Nanobody variants against a bacterial NIPSNAP domain protein

The landmark of this site is a methionine near the end of a helix, where side chains from the nanobody's CDR1, framework and CDR3 converge. It belongs to the target, a bacterial NIPSNAP domain-containing protein, and lies between a largely hydrophobic helical surface and the edge of a beta strand.

Target sequence: MIFEMRIYTIKIGQLNNYINHFETIGMPIISKYATLVGYWHTEIGELNQVIHIWSYHDLNERSQKRIELYKDSEWLTEFIPEAMNMLEKQESKILSAANFSPIK

Starting nanobody (VHH): DVQLVESGGGLVQPGGSLRLSCAASGFTSGIRIMGWFRQAPGKEREFIGAILVAFGVIFYAVSVKGRFTISRDNSKNTLYLQMNSLRPEDTAVYYCAALANDPGGSVAYFYWGQGTLVTVSS

The two are predicted to dock like this:
Amino acid sequence: MIFEMRIYTIKIGQLNNYINHFETIGMPIISKYATLVGYWHTEIGELNQVIHIWSYHDLNERSQKRIELYKDSEWLTEFIPEAMNMLEKQESKILSAANFSPIK
Amino acid sequence: DVQLVESGGGLVQPGGSLRLSCAASGFTSGIRIMGWFRQAPGKEREFIGAILVAFGVIFYAVSVKGRFTISRDNSKNTLYLQMNSLRPEDTAVYYCAALANDPGGSVAYFYWGQGTLVTVSS
Repeated sequence: MIFEMRIYTIKIGQLNNYINHFETIGMPIISKYATLVGYWHTEIGELNQVIHIWSYHDLNERSQKRIELYKDSEWLTEFIPEAMNMLEKQESKILSAANFSPIK
Repeated sequence: DVQLVESGGGLVQPGGSLRLSCAASGFTSGIRIMGWFRQAPGKEREFIGAILVAFGVIFYAVSVKGRFTISRDNSKNTLYLQMNSLRPEDTAVYYCAALANDPGGSVAYFYWGQGTLVTVSS
């Protein structure tokens, strides 16, 4: 089991709109290709960020599922357009769980 | 050092055609997505269409589908927007945008050009 942590910086004033767009449009689509571990936004610290973690069986599965996601017509026509208009920066990290982690 | 420069805007009559170009320079670590947006006076910026560079997949907003065509010249790193059957409501400043990797490859930033004005008026 591997995890991907994604950190997106959202345009000032668009955080709630982005989260709503993801909840109503993005999540029903991406759930076909990936398993959500958690989805957060920053309260204190570097503001206007969403932080979300996904799980995959391994890196090969992640690669296959991301290819399928970016060929999904709803993802491209219904989610991506408004997401591009609201996002400023994307960062991702691939993670392995420590043995003591409750999620591993 | 990175730049997106739009060109080809101008005045055109309804029903006419216009071709926009976006020249990308300084993107040495690769571009993930290139696309077009527009902003009419007093309105929010609106998505037009984009290309996923790695997959060659092109997609459009419903409002322009069938009238506008995106193409890319990989050798010149240039994105094109062919606009046909233009209407007065297509009047806007058209922006080129890109999602591109930083040198480290783990972070990507959205970049915007300065825009080119398209006026559709009789």

Both the structures and the effect of each replacement come from computational prediction, not from measurement. Numbering runs sequentially along each chain and follows no antibody scheme.

In the starting design, that methionine, target M84, is surrounded by binder I33, F37 and F110. On one side, CDR2 residues L52, F55 and F59 cover the target's helical surface from I67 to P81. On the other, CDR3 runs along the strand and forms backbone hydrogen bonds with target E88, Q90 and S92. Each variant is made from, and compared with, the working design, meaning the best one up to that point.

1. F110M, in CDR3, raises computed binding by a large margin. The phenylalanine rests against target M84, L87 and E88 and shares a backbone hydrogen bond with E88, and the methionine keeps all of this. Elsewhere, binder R32 gains a hydrogen bond to target Q90. A flexible, unbranched side chain may fit this hydrophobic spot more easily than a rigid ring and let its surroundings settle, though that is an inference. M110 becomes part of the working design.

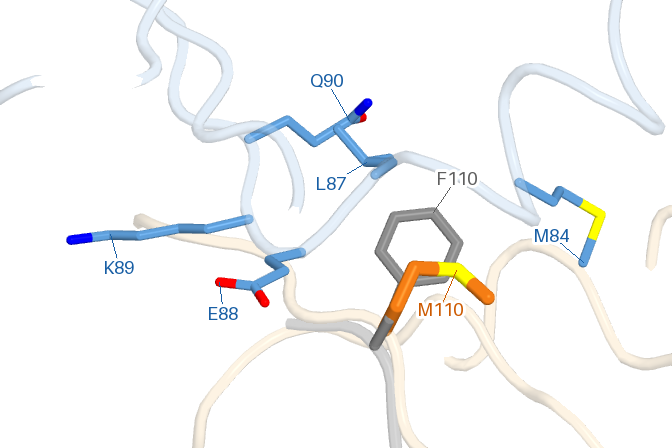
Binder F110M beside target M84, L87, E88 and Q90, with the old side chain in gray, the new one in orange and the target's residues in blue. In every panel, a dashed line is a polar contact in that particular model; only those that persist from model to model count as bonds in the text.

2. With F59Y in CDR2, the nanobody is predicted to bind far worse. Phenylalanine lies against target L76 and I80, whereas tyrosine keeps L76 and loses I80. The only chemical difference is a hydroxyl, which may be hard to accommodate among these aliphatic side chains and could push the ring out of place. The working design keeps F59.

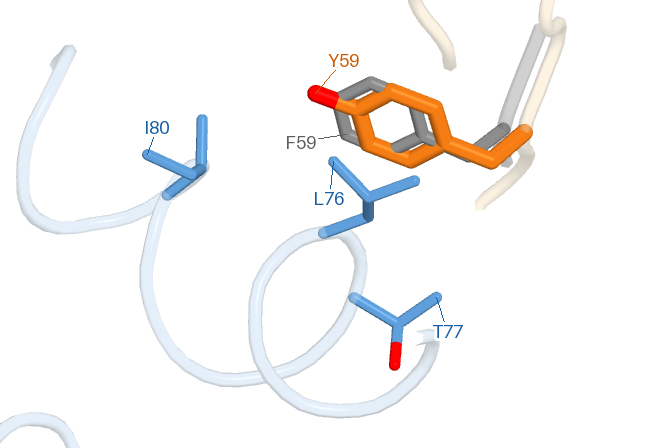
Binder F59Y with target L76, T77 and I80.

3. F59M, at the same position, sharply decreases predicted affinity. Methionine still reaches target L76 and I80, just as phenylalanine does, so the contacts alone do not explain the drop. Possibly the broad, flat ring fills this surface in a way that a thin chain cannot. The replacement is dropped.

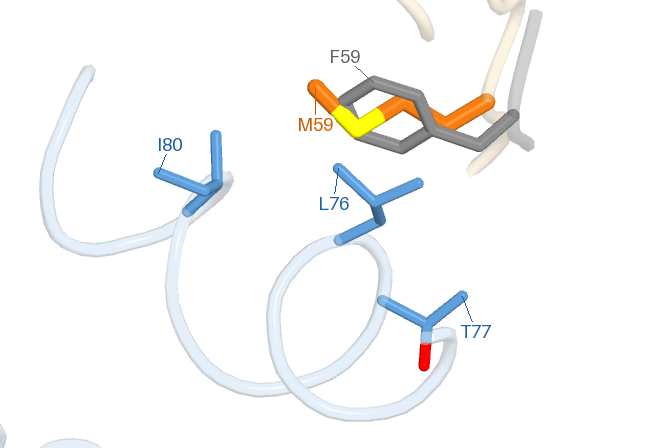
The binder's F59M replacement next to target L76, T77 and I80.

4. F59D makes the nanobody much less likely to bind, by the model. The variant cannot be placed reliably on the target, so there are no new contacts to compare with the old ones at target L76 and I80. Aspartate is short and charged, and would presumably leave those hydrophobic residues uncovered while being costly to bury. F59 stays.

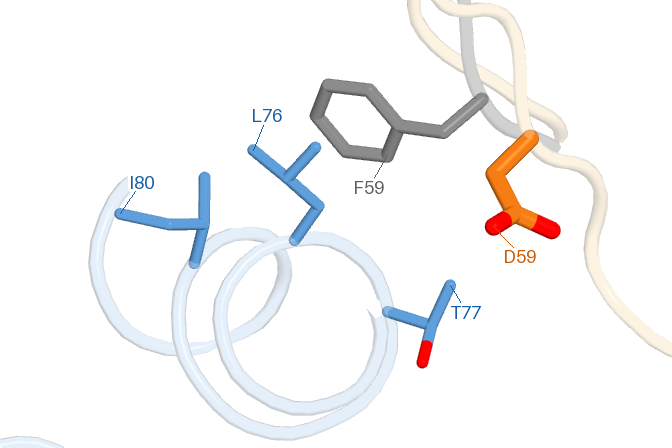
Binder F59D, shown with L76, T77 and I80 of the target.

5. Back in CDR3, M110E is predicted to be strongly deleterious. Methionine nestles against target M84, L87 and E88, but with glutamate the prediction settles on no trustworthy arrangement of the complex. The two side chains are similar in length, which points to charge as the likely problem: a carboxylate would sit among hydrophobic residues and near the acidic E88. The working design retains M110.

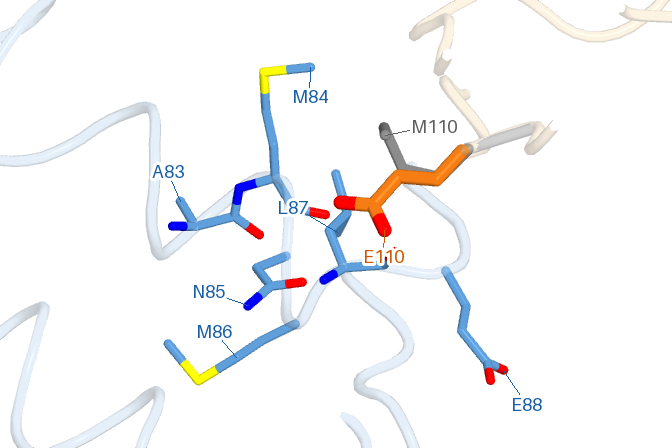
Binder M110E laid onto the earlier design's pose, with target residues A83 through E88.

6. L99D, also in CDR3, leaves computed binding about where it was. The leucine only grazes target L87 and Q90, while the aspartate forms a hydrogen bond with Q90. Meanwhile binder F55 shifts from target Y70 to K71, and binder R32 comes close to another positive charge, target R66. The gains and costs may cancel, and the replacement is not carried forward.

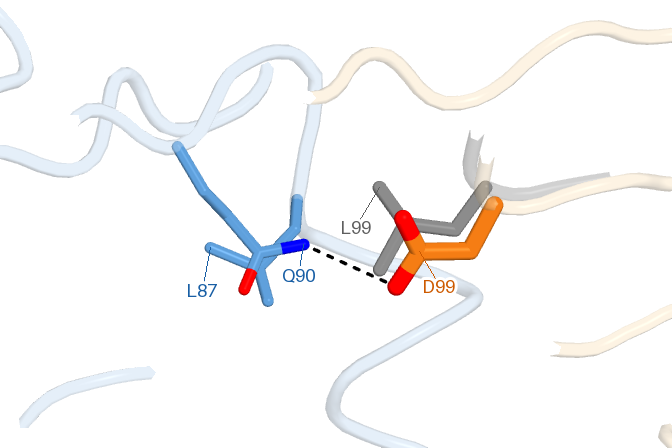
Binder L99D alongside target L87 and Q90.

7. With F55L in CDR2, predicted affinity increases. Both phenylalanine and leucine lean on target I67 and Y70, so the gain has no obvious source in the contacts. Leucine preserves the hydrophobic character with less bulk, and may sit more comfortably against this part of the helix. L55 joins M110 in the working design.

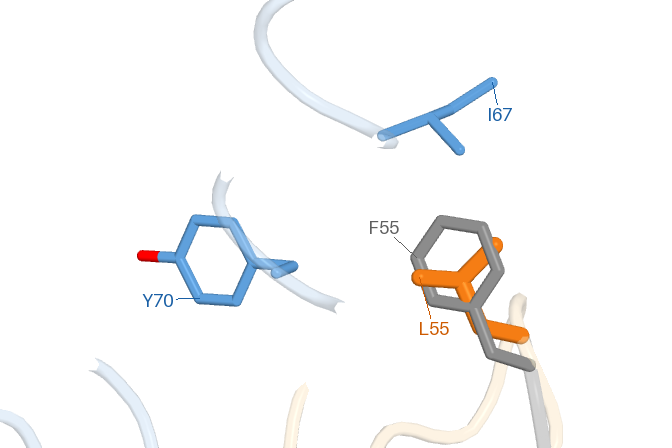
Binder F55L with target I67 and Y70.

8. The CDR3 pair S106Y and Y109N is predicted to be neutral. In the working design, binder S106 only skims target Q90, E91 and S92, and the tyrosine makes a backbone hydrogen bond with S92. At position 109, the ring that lay along target K89 gives way to an asparagine that hardly reaches E88 or K89. Binder L55 also loses target I67. The replacements could offset each other or each matter little, and neither is kept.

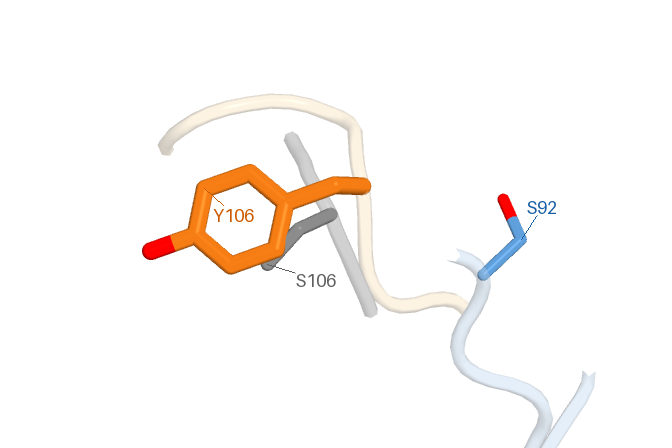
Binder S106Y next to target S92.

9. V107T, in the strand-like stretch of CDR3, makes no appreciable difference to predicted affinity. Threonine has nearly the shape of valine and sits against the same target residues, K89 and E91. Those charged side chains probably leave the position partly open to water, where a hydroxyl would cost little. V107 remains in the working design.

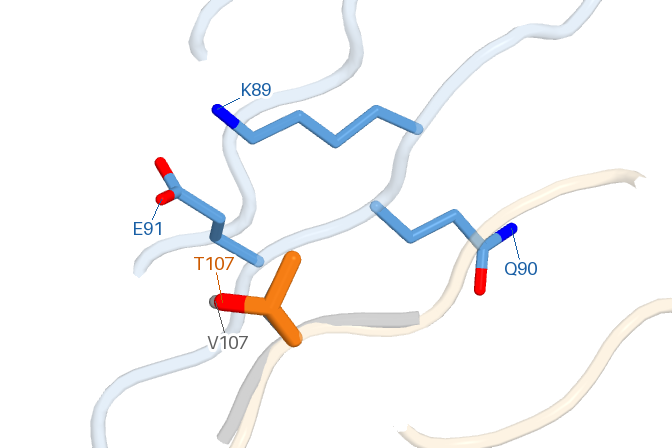
Binder V107T with target K89, Q90 and E91.

10. When L99S and Y109Q are made together in CDR3, computed binding goes down. Binder L99, which by now rests against target Q90, becomes a serine that scarcely meets it, while glutamine at 109 keeps the tyrosine's contact with target K89. Binder L55 also loses target I67, and binder M110 loses target L87. Smaller, more polar side chains may loosen the packing around CDR3, but the loss cannot be assigned to either replacement alone. Both are discarded.

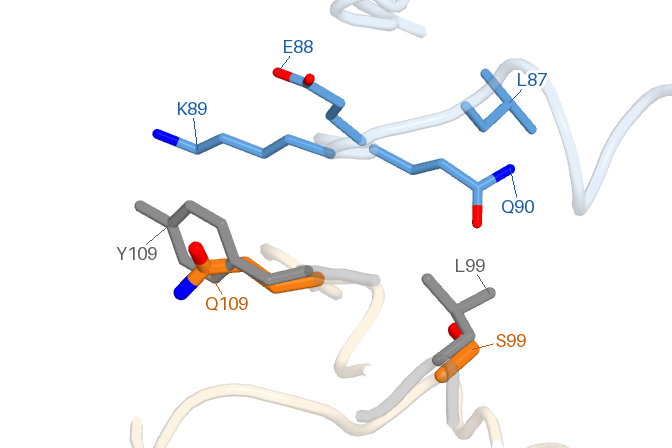
Binder L99S and Y109Q along target L87, E88, K89 and Q90.

11. The variant with L52V and V57I, both in CDR2, is predicted to bind better. Valine at 52 keeps the leucine's contacts with target Y70 and L76. At 57, a valine that only brushes target L76 becomes an isoleucine lying against target K71, whose long hydrocarbon stem can suit an aliphatic partner. Binder F59 picks up target T77, while binder L55 loses target I67. Redistributing bulk may seat the loop better, though the two contributions cannot be separated. Both enter the working design.

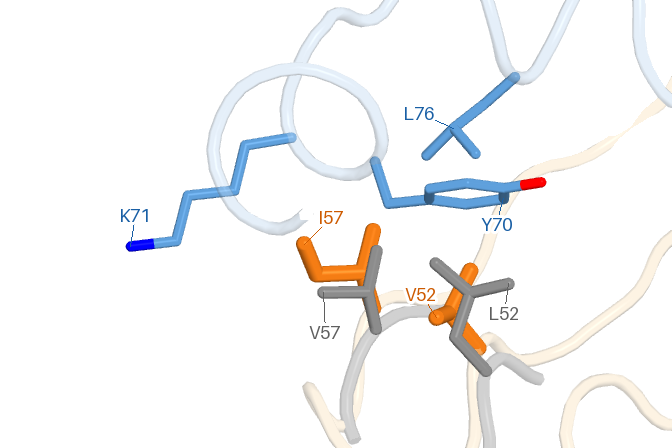
Binder L52V and V57I with target Y70, K71 and L76.

12. Y109F in CDR3 leaves the nanobody about as likely to bind, by the model. Either ring lies along target K89, which suggests that the tyrosine hydroxyl adds little to this contact. The working design keeps Y109.

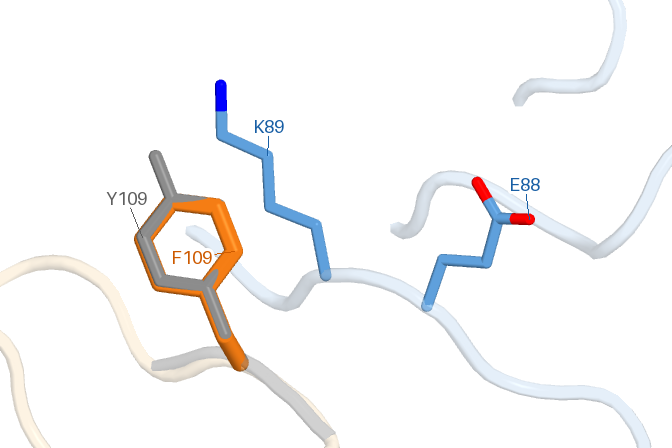
Binder Y109F beside target E88 and K89.

13. Combining V52Y in CDR2 with S106W in CDR3 decreases predicted affinity. Tyrosine contacts target Y70 and L76, as valine does. Tryptophan lacks the serine's backbone hydrogen bond to target S92, present in the current working design, and makes only glancing contact with Q90, E91 and S92. Binder F59 also loses target T77, and binder L99 loses target Q90. Added bulk may shift the nanobody, although this variant by itself cannot show which position is responsible. Neither replacement is kept.

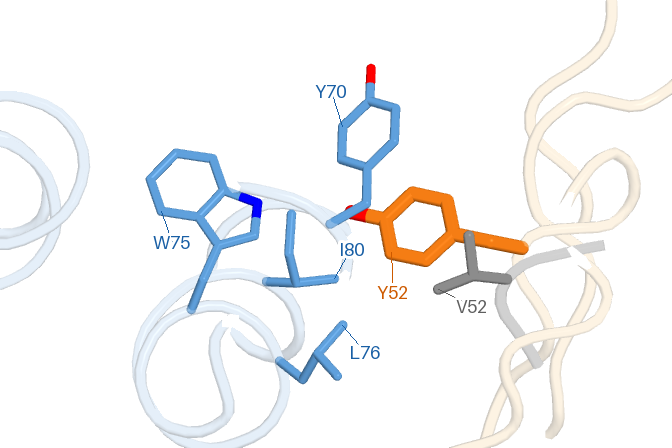
Binder V52Y among target Y70, W75, L76 and I80.

14. F59L in CDR2 sends computed binding steeply down. In the working design the phenylalanine spans target L76, T77, I80 and P81, and leucine holds on to L76 alone. Taken with the methionine variant, this suggests that hydrophobicity is not enough here, and that the ring's shape and reach matter. F59 is retained.

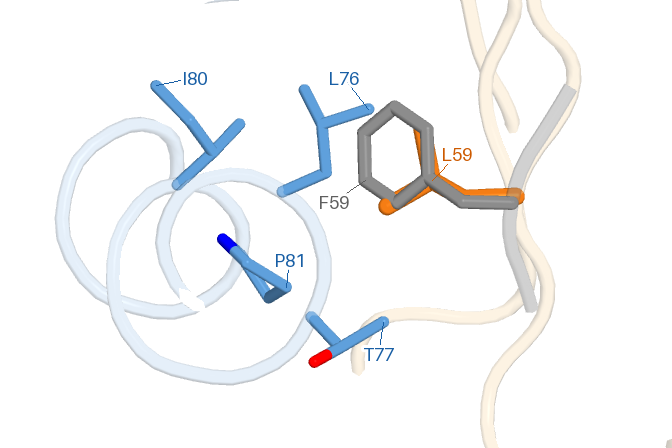
Binder F59L with target L76, T77, I80 and P81.

15. S106W on its own is predicted to be neutral. This time the CDR3 backbone keeps its hydrogen bond with target S92, and the indole adds contacts with target S92 and I94 that bring no evident benefit. Since variant 13 starts from the same working design, its loss probably comes from V52Y, alone or in combination with the tryptophan. The working design stays with S106.

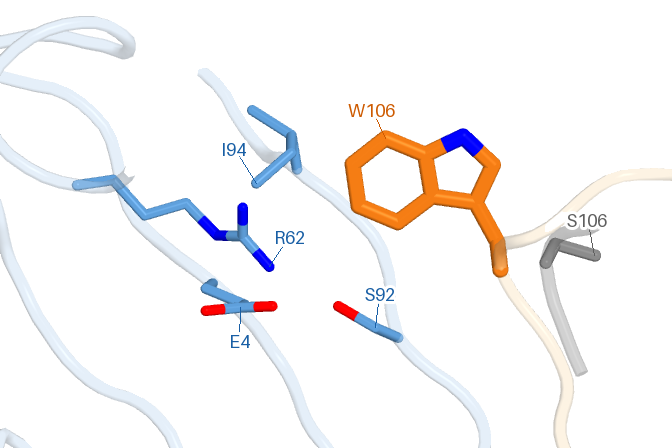
Binder S106W with target E4, R62, S92 and I94.

16. With F59N in CDR2, the nanobody is predicted to bind worse. Asparagine stays against target L76 and forms a hydrogen bond to its backbone, but gives up the ring's contacts with T77, I80 and P81. Binder L55 gains a contact with target K71. The new interactions may explain why the loss is smaller than with leucine, yet they do not appear to make up for the ring. The replacement is not adopted.

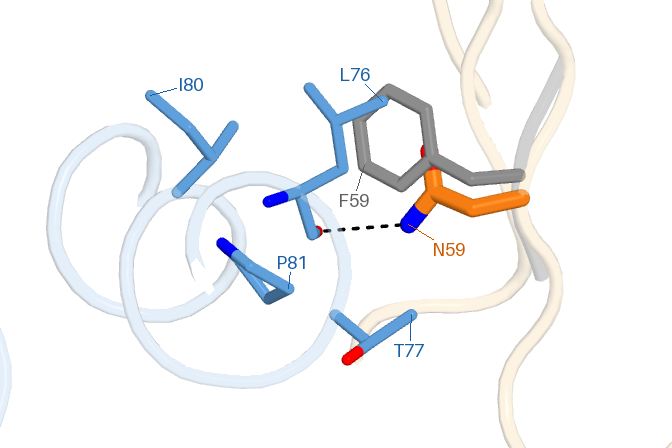
Binder F59N beside target L76, T77, I80 and P81.

The best design of the series is variant 11, which carries L52V, F55L, V57I and F110M. It is predicted to bind far better than the starting nanobody, and its interface is modelled with confidence.

Final sequence: DVQLVESGGGLVQPGGSLRLSCAASGFTSGIRIMGWFRQAPGKEREFIGAIVVALGIIFYAVSVKGRFTISRDNSKNTLYLQMNSLRPEDTAVYYCAALANDPGGSVAYMYWGQGTLVTVSS

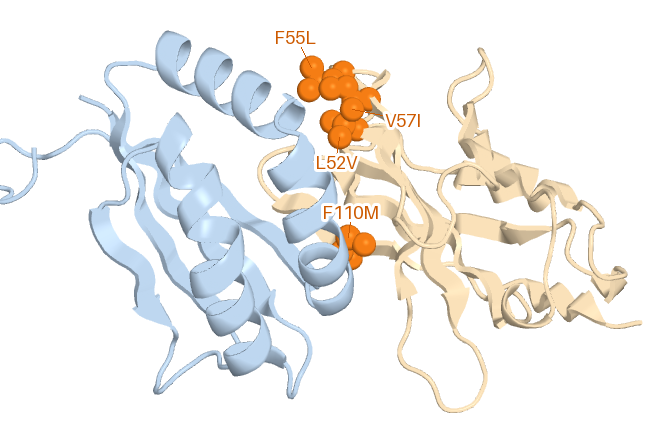
The whole final complex, with the target in pale blue, the binder in pale orange and the side chains that differ from the start as orange spheres.

The predictions favor a binder that covers the target's helical surface with well-fitted hydrophobic side chains while pairing its CDR3 backbone with the strand at target E88, Q90 and S92. Of the positions varied, binder 59 and 110 matter most. Position 59 calls for phenylalanine across target L76, T77, I80 and P81, with tyrosine, methionine, leucine, aspartate and asparagine all lowering predicted affinity. Position 110 does best with methionine against target M84 and L87. Binder I33, F37, R45 and F47 complete the surface around target P81, M84 and N85, but their preferences are untested.

In the rest of CDR2, the predictions favor moderate aliphatic side chains facing target Y70, K71 and L76: leucine at 55, and valine at 52 together with isoleucine at 57. Binder positions 106, 107 and 109 are more forgiving, probably because the backbone does much of the work along the strand. The changes to avoid, by the model, are replacing F59, putting an acidic residue at 110, crowding position 52 with a large ring, and making L99S and Y109Q together.